Scientist: The surface this minibinder covers is a strand edge and a neighboring helix on a MYM-type domain-containing protein from Acidobacteriota.

The target sequence is MDAGPSNLANPFYRCAGPNCGVQKGSTDRWWLMWTSFGEYNRPLLYLCAWDEEIAQKEGTLHLCGERCAQRLQSQFMGNVRESQFKRTGA

The 68-residue starting binder is SFEKAKRKLFRLFMRALRKVKKKKYVAVVVEARNDDNGEDEFYFYLVPYASAFNGNLKPIKKFKIKIK

Predicted complex (target, then binder):
Amino acid sequence: MDAGPSNLANPFYRCAGPNCGVQKGSTDRWWLMWTSFGEYNRPLLYLCAWDEEIAQKEGTLHLCGERCAQRLQSQFMGNVRESQFKRTGA
Amino acid sequence: SFEKAKRKLFRLFMRALRKVKKKKYVAVVVEARNDDNGEDEFYFYLVPYASAFNGNLKPIKKFKIKIK
């Protein structure tokens, strides 16, 4: 029906931190995080400063601050360590 | 301890990112097993943006944190 410029409005972003969910303002300085697998299927965690192009990529987590980023990094490290022990400690 | 290692890594993580965020670098965390003693280690890489998206992890900075 309409493909007008209103589709260019800024997306609404919410923090993916545990028990957070705050909404991003246009001038807020946020962080981006995502995970992937590198060579030999090693889990990788990526963290960088806000970039709108990356923020819109599927699978990217949006984080309002360092505390939320720390919480997710901590979960990543715990999950990786637990997974590695299960794989090798059989 | 593992809790100490996590806090130390996060401090290095944020320190590195604050120094380079305007230059589009990505901080990447990788776990690798130490073949000599079987202990887990976490590596922290600071990687240019384009390299990270091409899967080329040639870091400008690399740190290692041992977990005991």
């Amino acid at each position: 029906m309409d493909a007008g410029p209103s589709n260019l409005a800024n997306p609404f972003y919410r923090c993916a931190g545990p028990n957070c969910g705050v909404q991003k303002g246009s001038t807020d300085r946020w962080w981006l995080m995502w995970t992937s697998f590198g060579e030999y299927n090693r889990p990788l965690l990526y963290l960088c400063a806000w970039d709108e192009e990356i923020a819109q990529k599927e699978g990217t987590l949006h984080l309002c601050g360092e505390r939320c980023a720390q919480r997710l990094q901590s979960q990543f490290m715990g999950n990786v360590r637990e997974s590695q022990f299960k794989r090798t400690g059989a | 301890s593992f809790e100490k290692a996590k806090r130390k890594l996060f401090r290095l993580f944020m320190r590195a990112l604050r120094k380079v965020k305007k230059k589009k670098y990505v901080a990447v965390v990788v776990e690798a097993r130490n073949d000599d003693n079987g202990e887990d280690e976490f590596y922290f890489y600071l990687v240019p943006y384009a390299s990270a998206f091409n899967g080329n992890l040639k870091p400008i900075k690399k740190f290692k944190i041992k977990i005991k």

How do they meet?

Colleague: The binder's first strand pairs with the backbone of target L45 and L47, while its helix lies along the target helix carrying E66, Q73 and M77. All structures and binding effects here are computed, with nothing measured.

Scientist: What does F13→I do in the binder's helix?

Colleague: Predicted affinity rises sharply, making this mutant the baseline. Phenylalanine rests against target L47 and Q73, whereas isoleucine only grazes them. Binder M14 now reaches target L47 and binder V29 meets target L45, so the smaller side chain may let its surroundings settle closer.

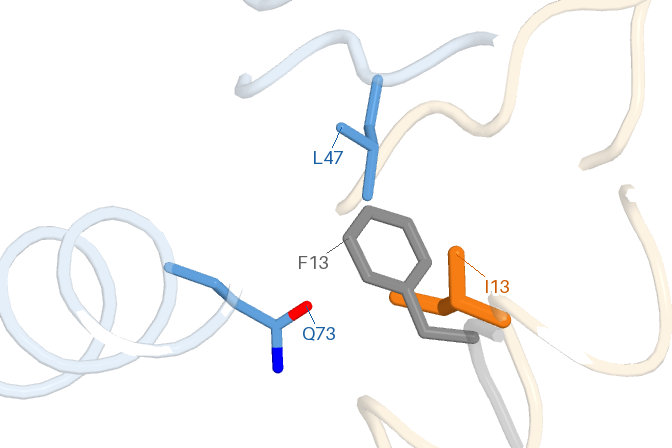
F13→I beside target L47 and Q73, with the old side chain gray, the new one orange and target residues blue. Throughout, dashed lines are the polar contacts of just the one model drawn; the discussion ignores those that don't recur across predictions.

Scientist: What about L17→K/E31→Y/Y49→I/F63→I?

Colleague: The set is computed to be favorable and is carried forward. Lysine trades leucine's contact with target L47 for one with W31 and a salt bridge to E66. Tyrosine keeps glutamate's contact with target V80 and adds a backbone hydrogen bond to P43, extending the strand pairing. Binder I49 retains only target I54 of its former partners, and position 63 has no steady contact either way. No single change can take the credit.

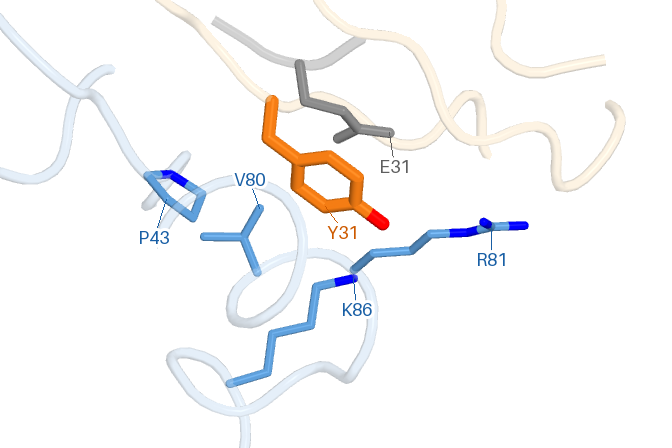
E31→Y with target P43, V80, R81 and K86.

Scientist: And A27→V/I67→M on top of that?

Colleague: Predicted affinity rises, and both changes join the baseline. Their own contacts don't explain why: binder position 27 still bonds to the backbone of target L47, and 67 still touches target R81. Elsewhere, binder V20 gains target W31, and binder K21 bonds to the backbone of target R29.

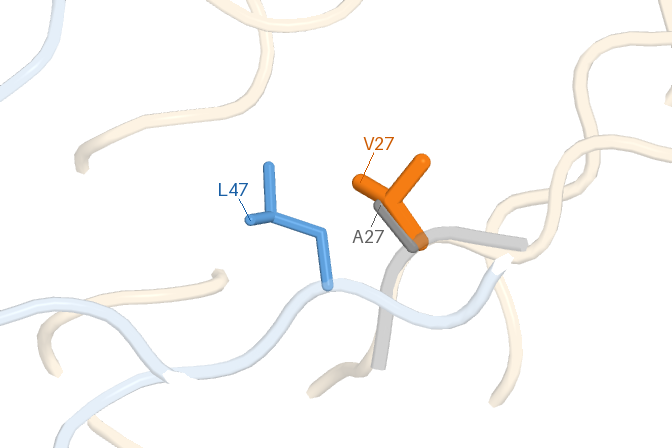
A27→V next to target L47.

Scientist: How does V27→F/Y31→Q fare in the first strand?

Colleague: It is computed to be strongly unfavorable. Phenylalanine adds contact with target L47, but where tyrosine spans target P43, V80, R81 and Q84, glutamine keeps only V80 and loses the backbone bond. That loss, crowding by the new ring, or both could be responsible.

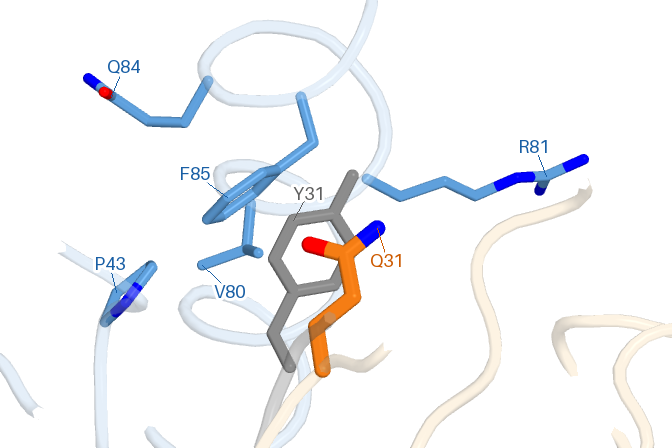
Y31→Q among target P43, V80, R81, Q84 and F85.

Scientist: What happens with F2→M/K21→E/V26→I/V27→A?

Colleague: Predicted affinity falls steeply. Glutamate forms a salt bridge with target R29 but gives up lysine's hydrogen bonds to the R29 and W30 backbone, which a carboxylate cannot donate. Methionine loses target G78, isoleucine adds target W34, and alanine preserves the strand pairing. The new contacts apparently fail to cover the losses.

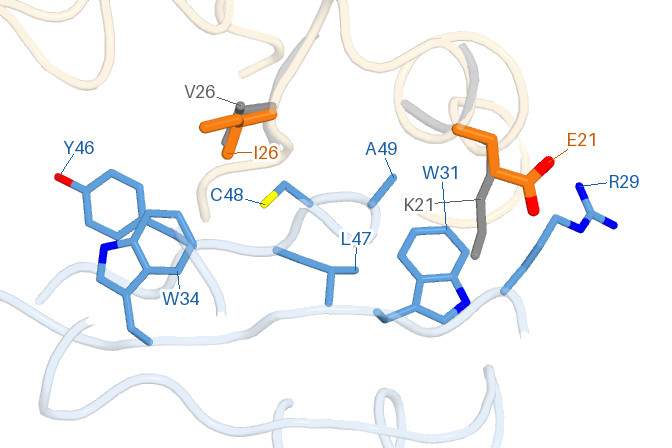
V26→I and K21→E with target residues including R29, W31, W34 and Y46.

Scientist: What does K17→L do alone?

Colleague: That reversal is computed to be unfavorable. Leucine nestles against target W31, L47 and C48, but the salt bridge to E66 is gone. Lysine probably suits this spot because its carbon chain can lie on the tryptophan while its charged tip reaches the glutamate.

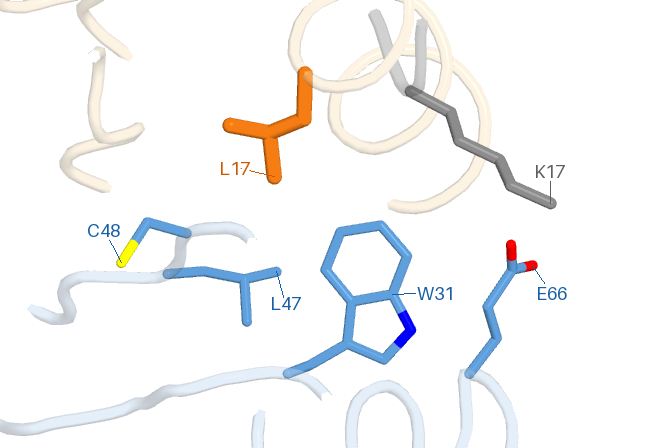
K17→L amid target W31, L47, C48 and E66.

Scientist: And V26→F, in the first strand?

Colleague: Predicted affinity falls. Both side chains touch target Y46 and C48, but binder F53 loses its hold on target W34 and I54. The larger ring may displace that binder loop without gaining a partner itself.

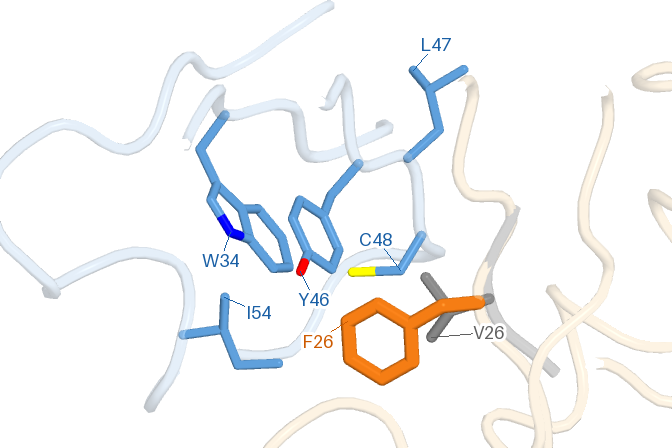
V26→F near target W34, Y46, C48 and I54.

Scientist: How about K17→Y/V26→F/A52→I/F53→I?

Colleague: This mutant is computed to be highly unfavorable. Tyrosine exchanges the salt bridge with target E66 for a hydrogen bond to the A49 backbone. Binder F26 now reaches target W34 and I54, previously covered by binder F53, while neither new isoleucine holds a steady contact. The missing charge pair and disengaged loop may both contribute.

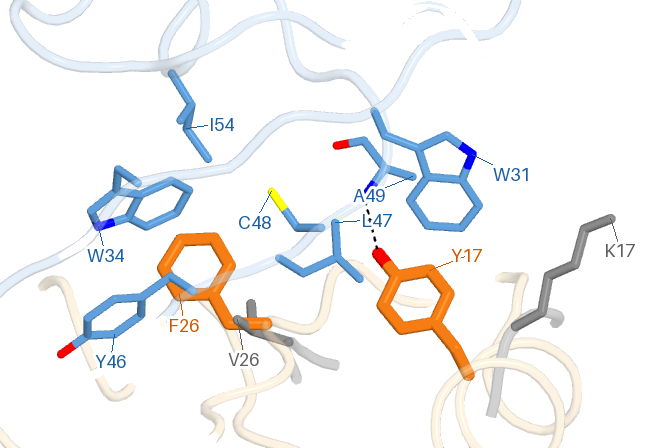
V26→F and K17→Y with target residues including W31, W34, A49 and I54.

Scientist: What comes of K17→I/Y31→L?

Colleague: A large fall in predicted affinity. Isoleucine sits against target W31 and L47 through A49 but cannot pair with E66. Leucine keeps target V80 and Q84 while losing R81 and the backbone bond to P43. Hydrophobicity alone seems insufficient at these positions.

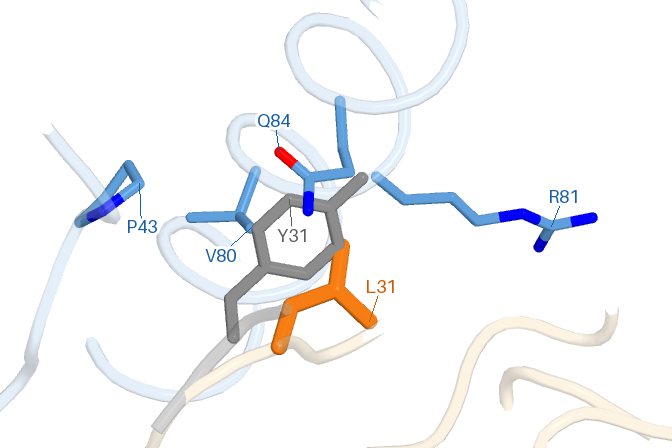
Y31→L facing target P43, V80, R81 and Q84.

Scientist: And L9→S/V20→L/R33→D/F42→M?

Colleague: Together they are computed to be very unfavorable. Serine hydrogen-bonds to target Q73 but leaves M77, the new leucine loses target C48, and methionine loses target V80. Aspartate touches target Q84 in place of T88. Thinner hydrophobic coverage is a plausible cause.

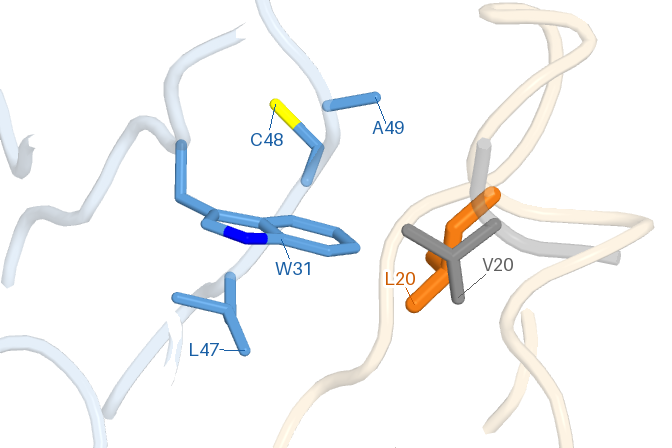
V20→L beside target W31, L47, C48 and A49.

Scientist: What is the result of K6→Y/F10→E/V28→F/V30→Q?

Colleague: Predicted affinity falls a long way. In the baseline, binder K6 and F10 lie along the target helix, and both valines touch target L44. The mutant cannot be placed reliably on the target, so there are no new contacts to interpret.

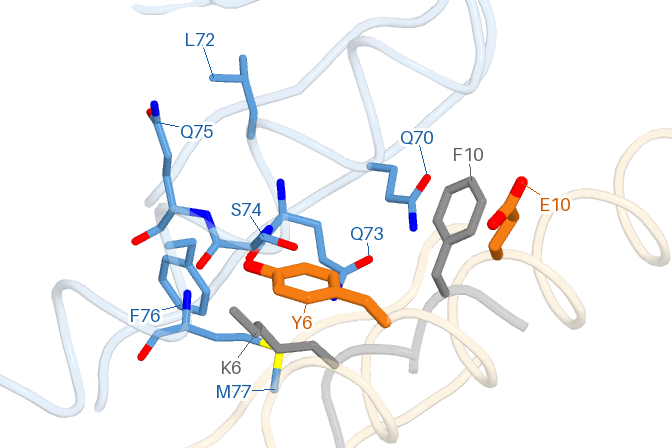
K6→Y and F10→E, overlaid on the baseline's pose, near target Q70, Q73, S74 and M77.

Scientist: How does M14→E/Y31→S compare?

Colleague: It is computed to be unfavorable. Methionine touches target E66, and glutamate there puts two negative charges close together. Serine preserves the backbone bond to target P43 and contact with V80, but no longer reaches R81 or Q84. Repulsion and reduced coverage could each matter.

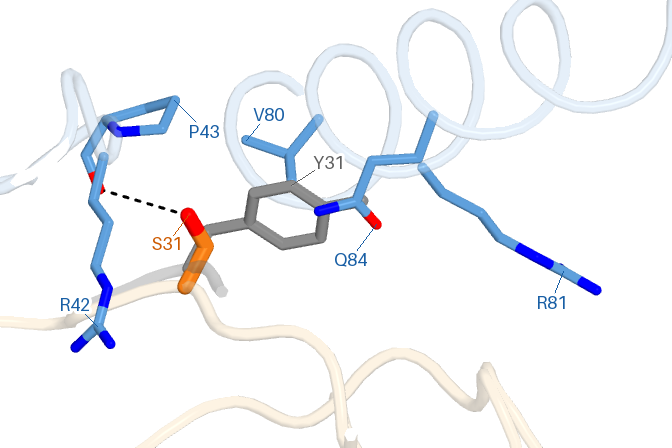
Y31→S with target R42, P43, V80, R81 and Q84.

Scientist: What about L9→H/I13→M/V27→W/F53→Y?

Colleague: Here predicted affinity falls sharply. Histidine loses target M77, methionine loses target L47, and tyrosine swaps target I54 for K57. Tryptophan keeps the backbone bond to target L47, yet binder Y31 loses its bond to target P43. Bulk at 27 may disturb the strand, though this mutant doesn't isolate that.

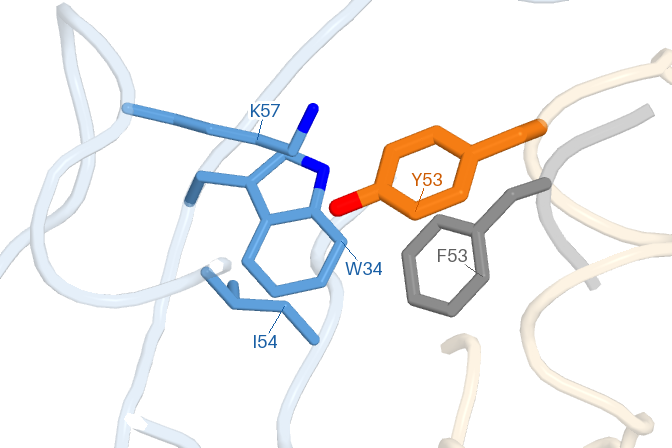
F53→Y near target W34, I54 and K57.

Scientist: And R33→Q, farther along the first strand?

Colleague: Predicted affinity is essentially unchanged, so the baseline keeps arginine. Its contact with target T88 gives way to a glancing one with Q84, suggesting that this peripheral interaction contributes little.

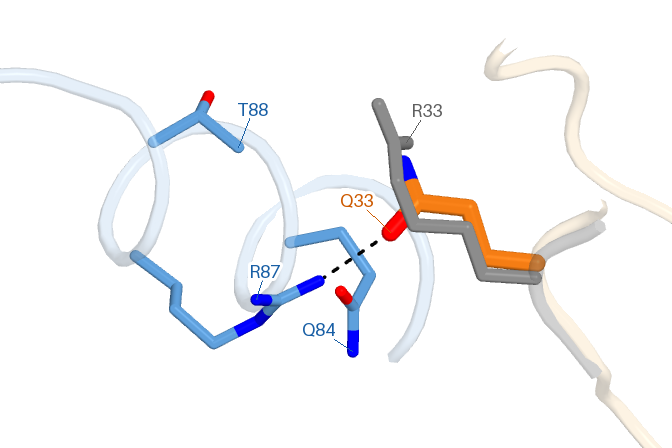
R33→Q beside target Q84, R87 and T88.

Scientist: What does I13→Y/Y31→S do?

Colleague: The pair is computed to be unfavorable. The tyrosine at 13 keeps target L47 and trades Q73 for W31 and E66. Serine again holds the backbone of target P43 but leaves the target helix, and binder D40 loses its salt bridge to target R81. The added reach at 13 apparently doesn't compensate.

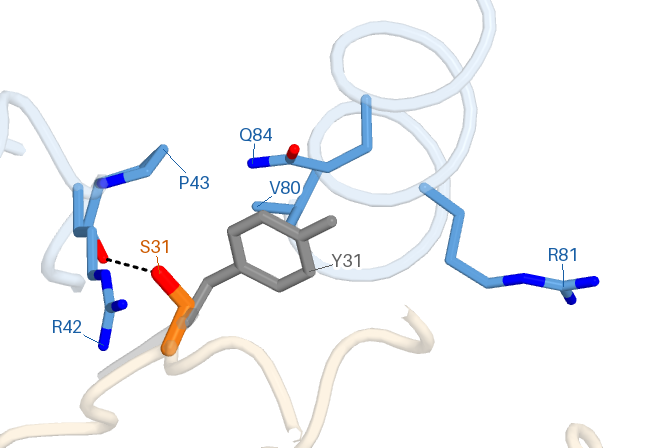
Y31→S among target R42, P43, V80, R81 and Q84.

Scientist: How about F2→I/M14→R/Y31→F/F53→Y?

Colleague: Predicted affinity falls heavily. Isoleucine only brushes the helix where binder F2 covers target M77, G78 and R81. Arginine pairs with target E66, but binder K17 loses that same bridge. Binder F31 keeps tyrosine's helix contacts without the bond to target P43, and binder Y53 adds target K57. Any of the losses could contribute.

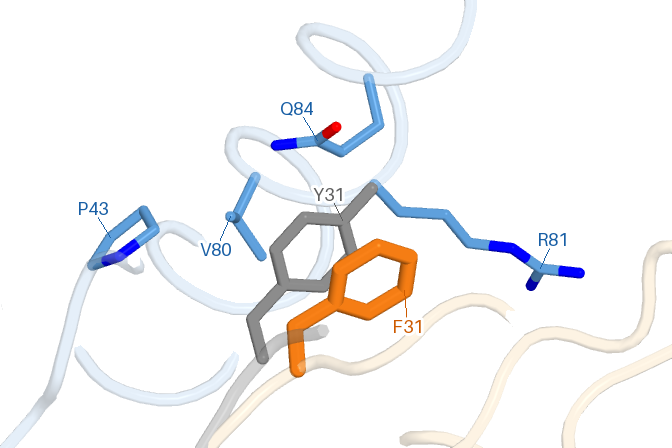
Y31→F facing target P43, V80, R81 and Q84.

Scientist: And Y31→E by itself?

Colleague: It is computed to be strongly unfavorable, which isolates the importance of this position. Glutamate merely skims target R42, P43 and L44, losing tyrosine's backbone bond and helix contacts. The bridge from binder D40 to target R81 also disappears. Despite the nearby arginines, this site seems to prefer a broad ring to a negative charge.

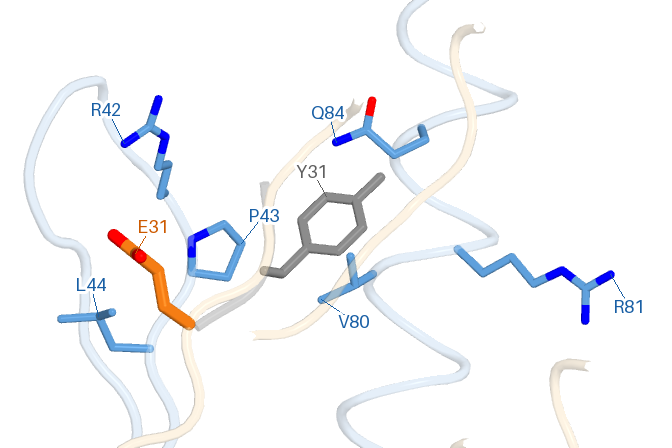
Y31→E with target R42, P43, L44, V80, R81 and Q84.

Scientist: What does F53→Y do alone, in the binder's loop?

Colleague: It is computed to be about neutral, and the baseline stays. Phenylalanine touches target W34 and I54, while tyrosine has no lasting contact, so the contacts don't explain the tie. It does suggest that the large falls in mutants containing this change owe more to their other changes.

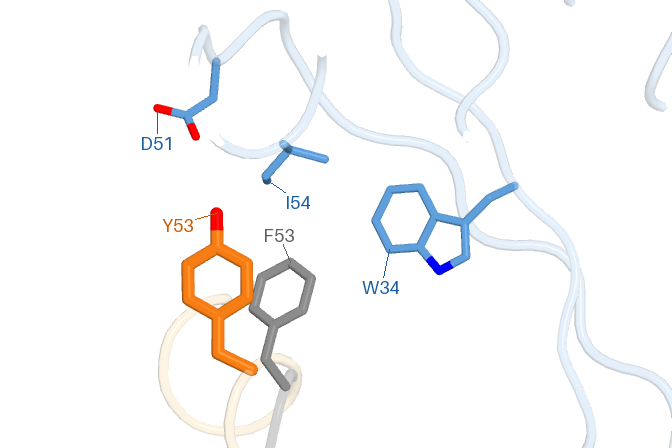
F53→Y near target W34, D51 and I54.

Scientist: Which design ranks highest overall?

Colleague: The one carrying F13→I/L17→K/A27→V/E31→Y/Y49→I/F63→I/I67→M. Its predicted affinity is far above that of the start, and its interface is modelled with confidence.

Its sequence is SFEKAKRKLFRLIMRAKRKVKKKKYVVVVVYARNDDNGEDEFYFYLVPIASAFNGNLKPIKKIKIKMK

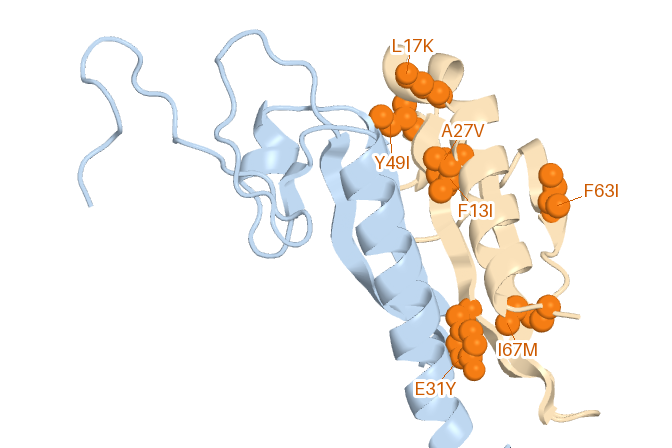
The whole final complex, with the target pale blue, the binder pale orange and side chains that differ from the start as orange spheres.

Scientist: So what does this target want from a binder?

Colleague: The predictions favor a strand that pairs through binder positions 27, 29 and 31 with target L47, L45 and P43. Tyrosine suits 31, where it also covers target V80, R81 and Q84. On the binder's helix, they favor isoleucine over phenylalanine at 13, and lysine at 17, between target W31 and E66.

With less certainty, since the evidence comes from combined changes, they favor valine at 27, lysine at 21 for the target's loop backbone, and hydrophobic binder residues F2, L9 and F42 around target M77. Position 33 tolerates glutamine, and 53 tolerates tyrosine.

They argue against glutamate at 31, phenylalanine at 26 and giving up the positive charge at 17, and probably against large rings at 27 or an acidic side chain beside target E66.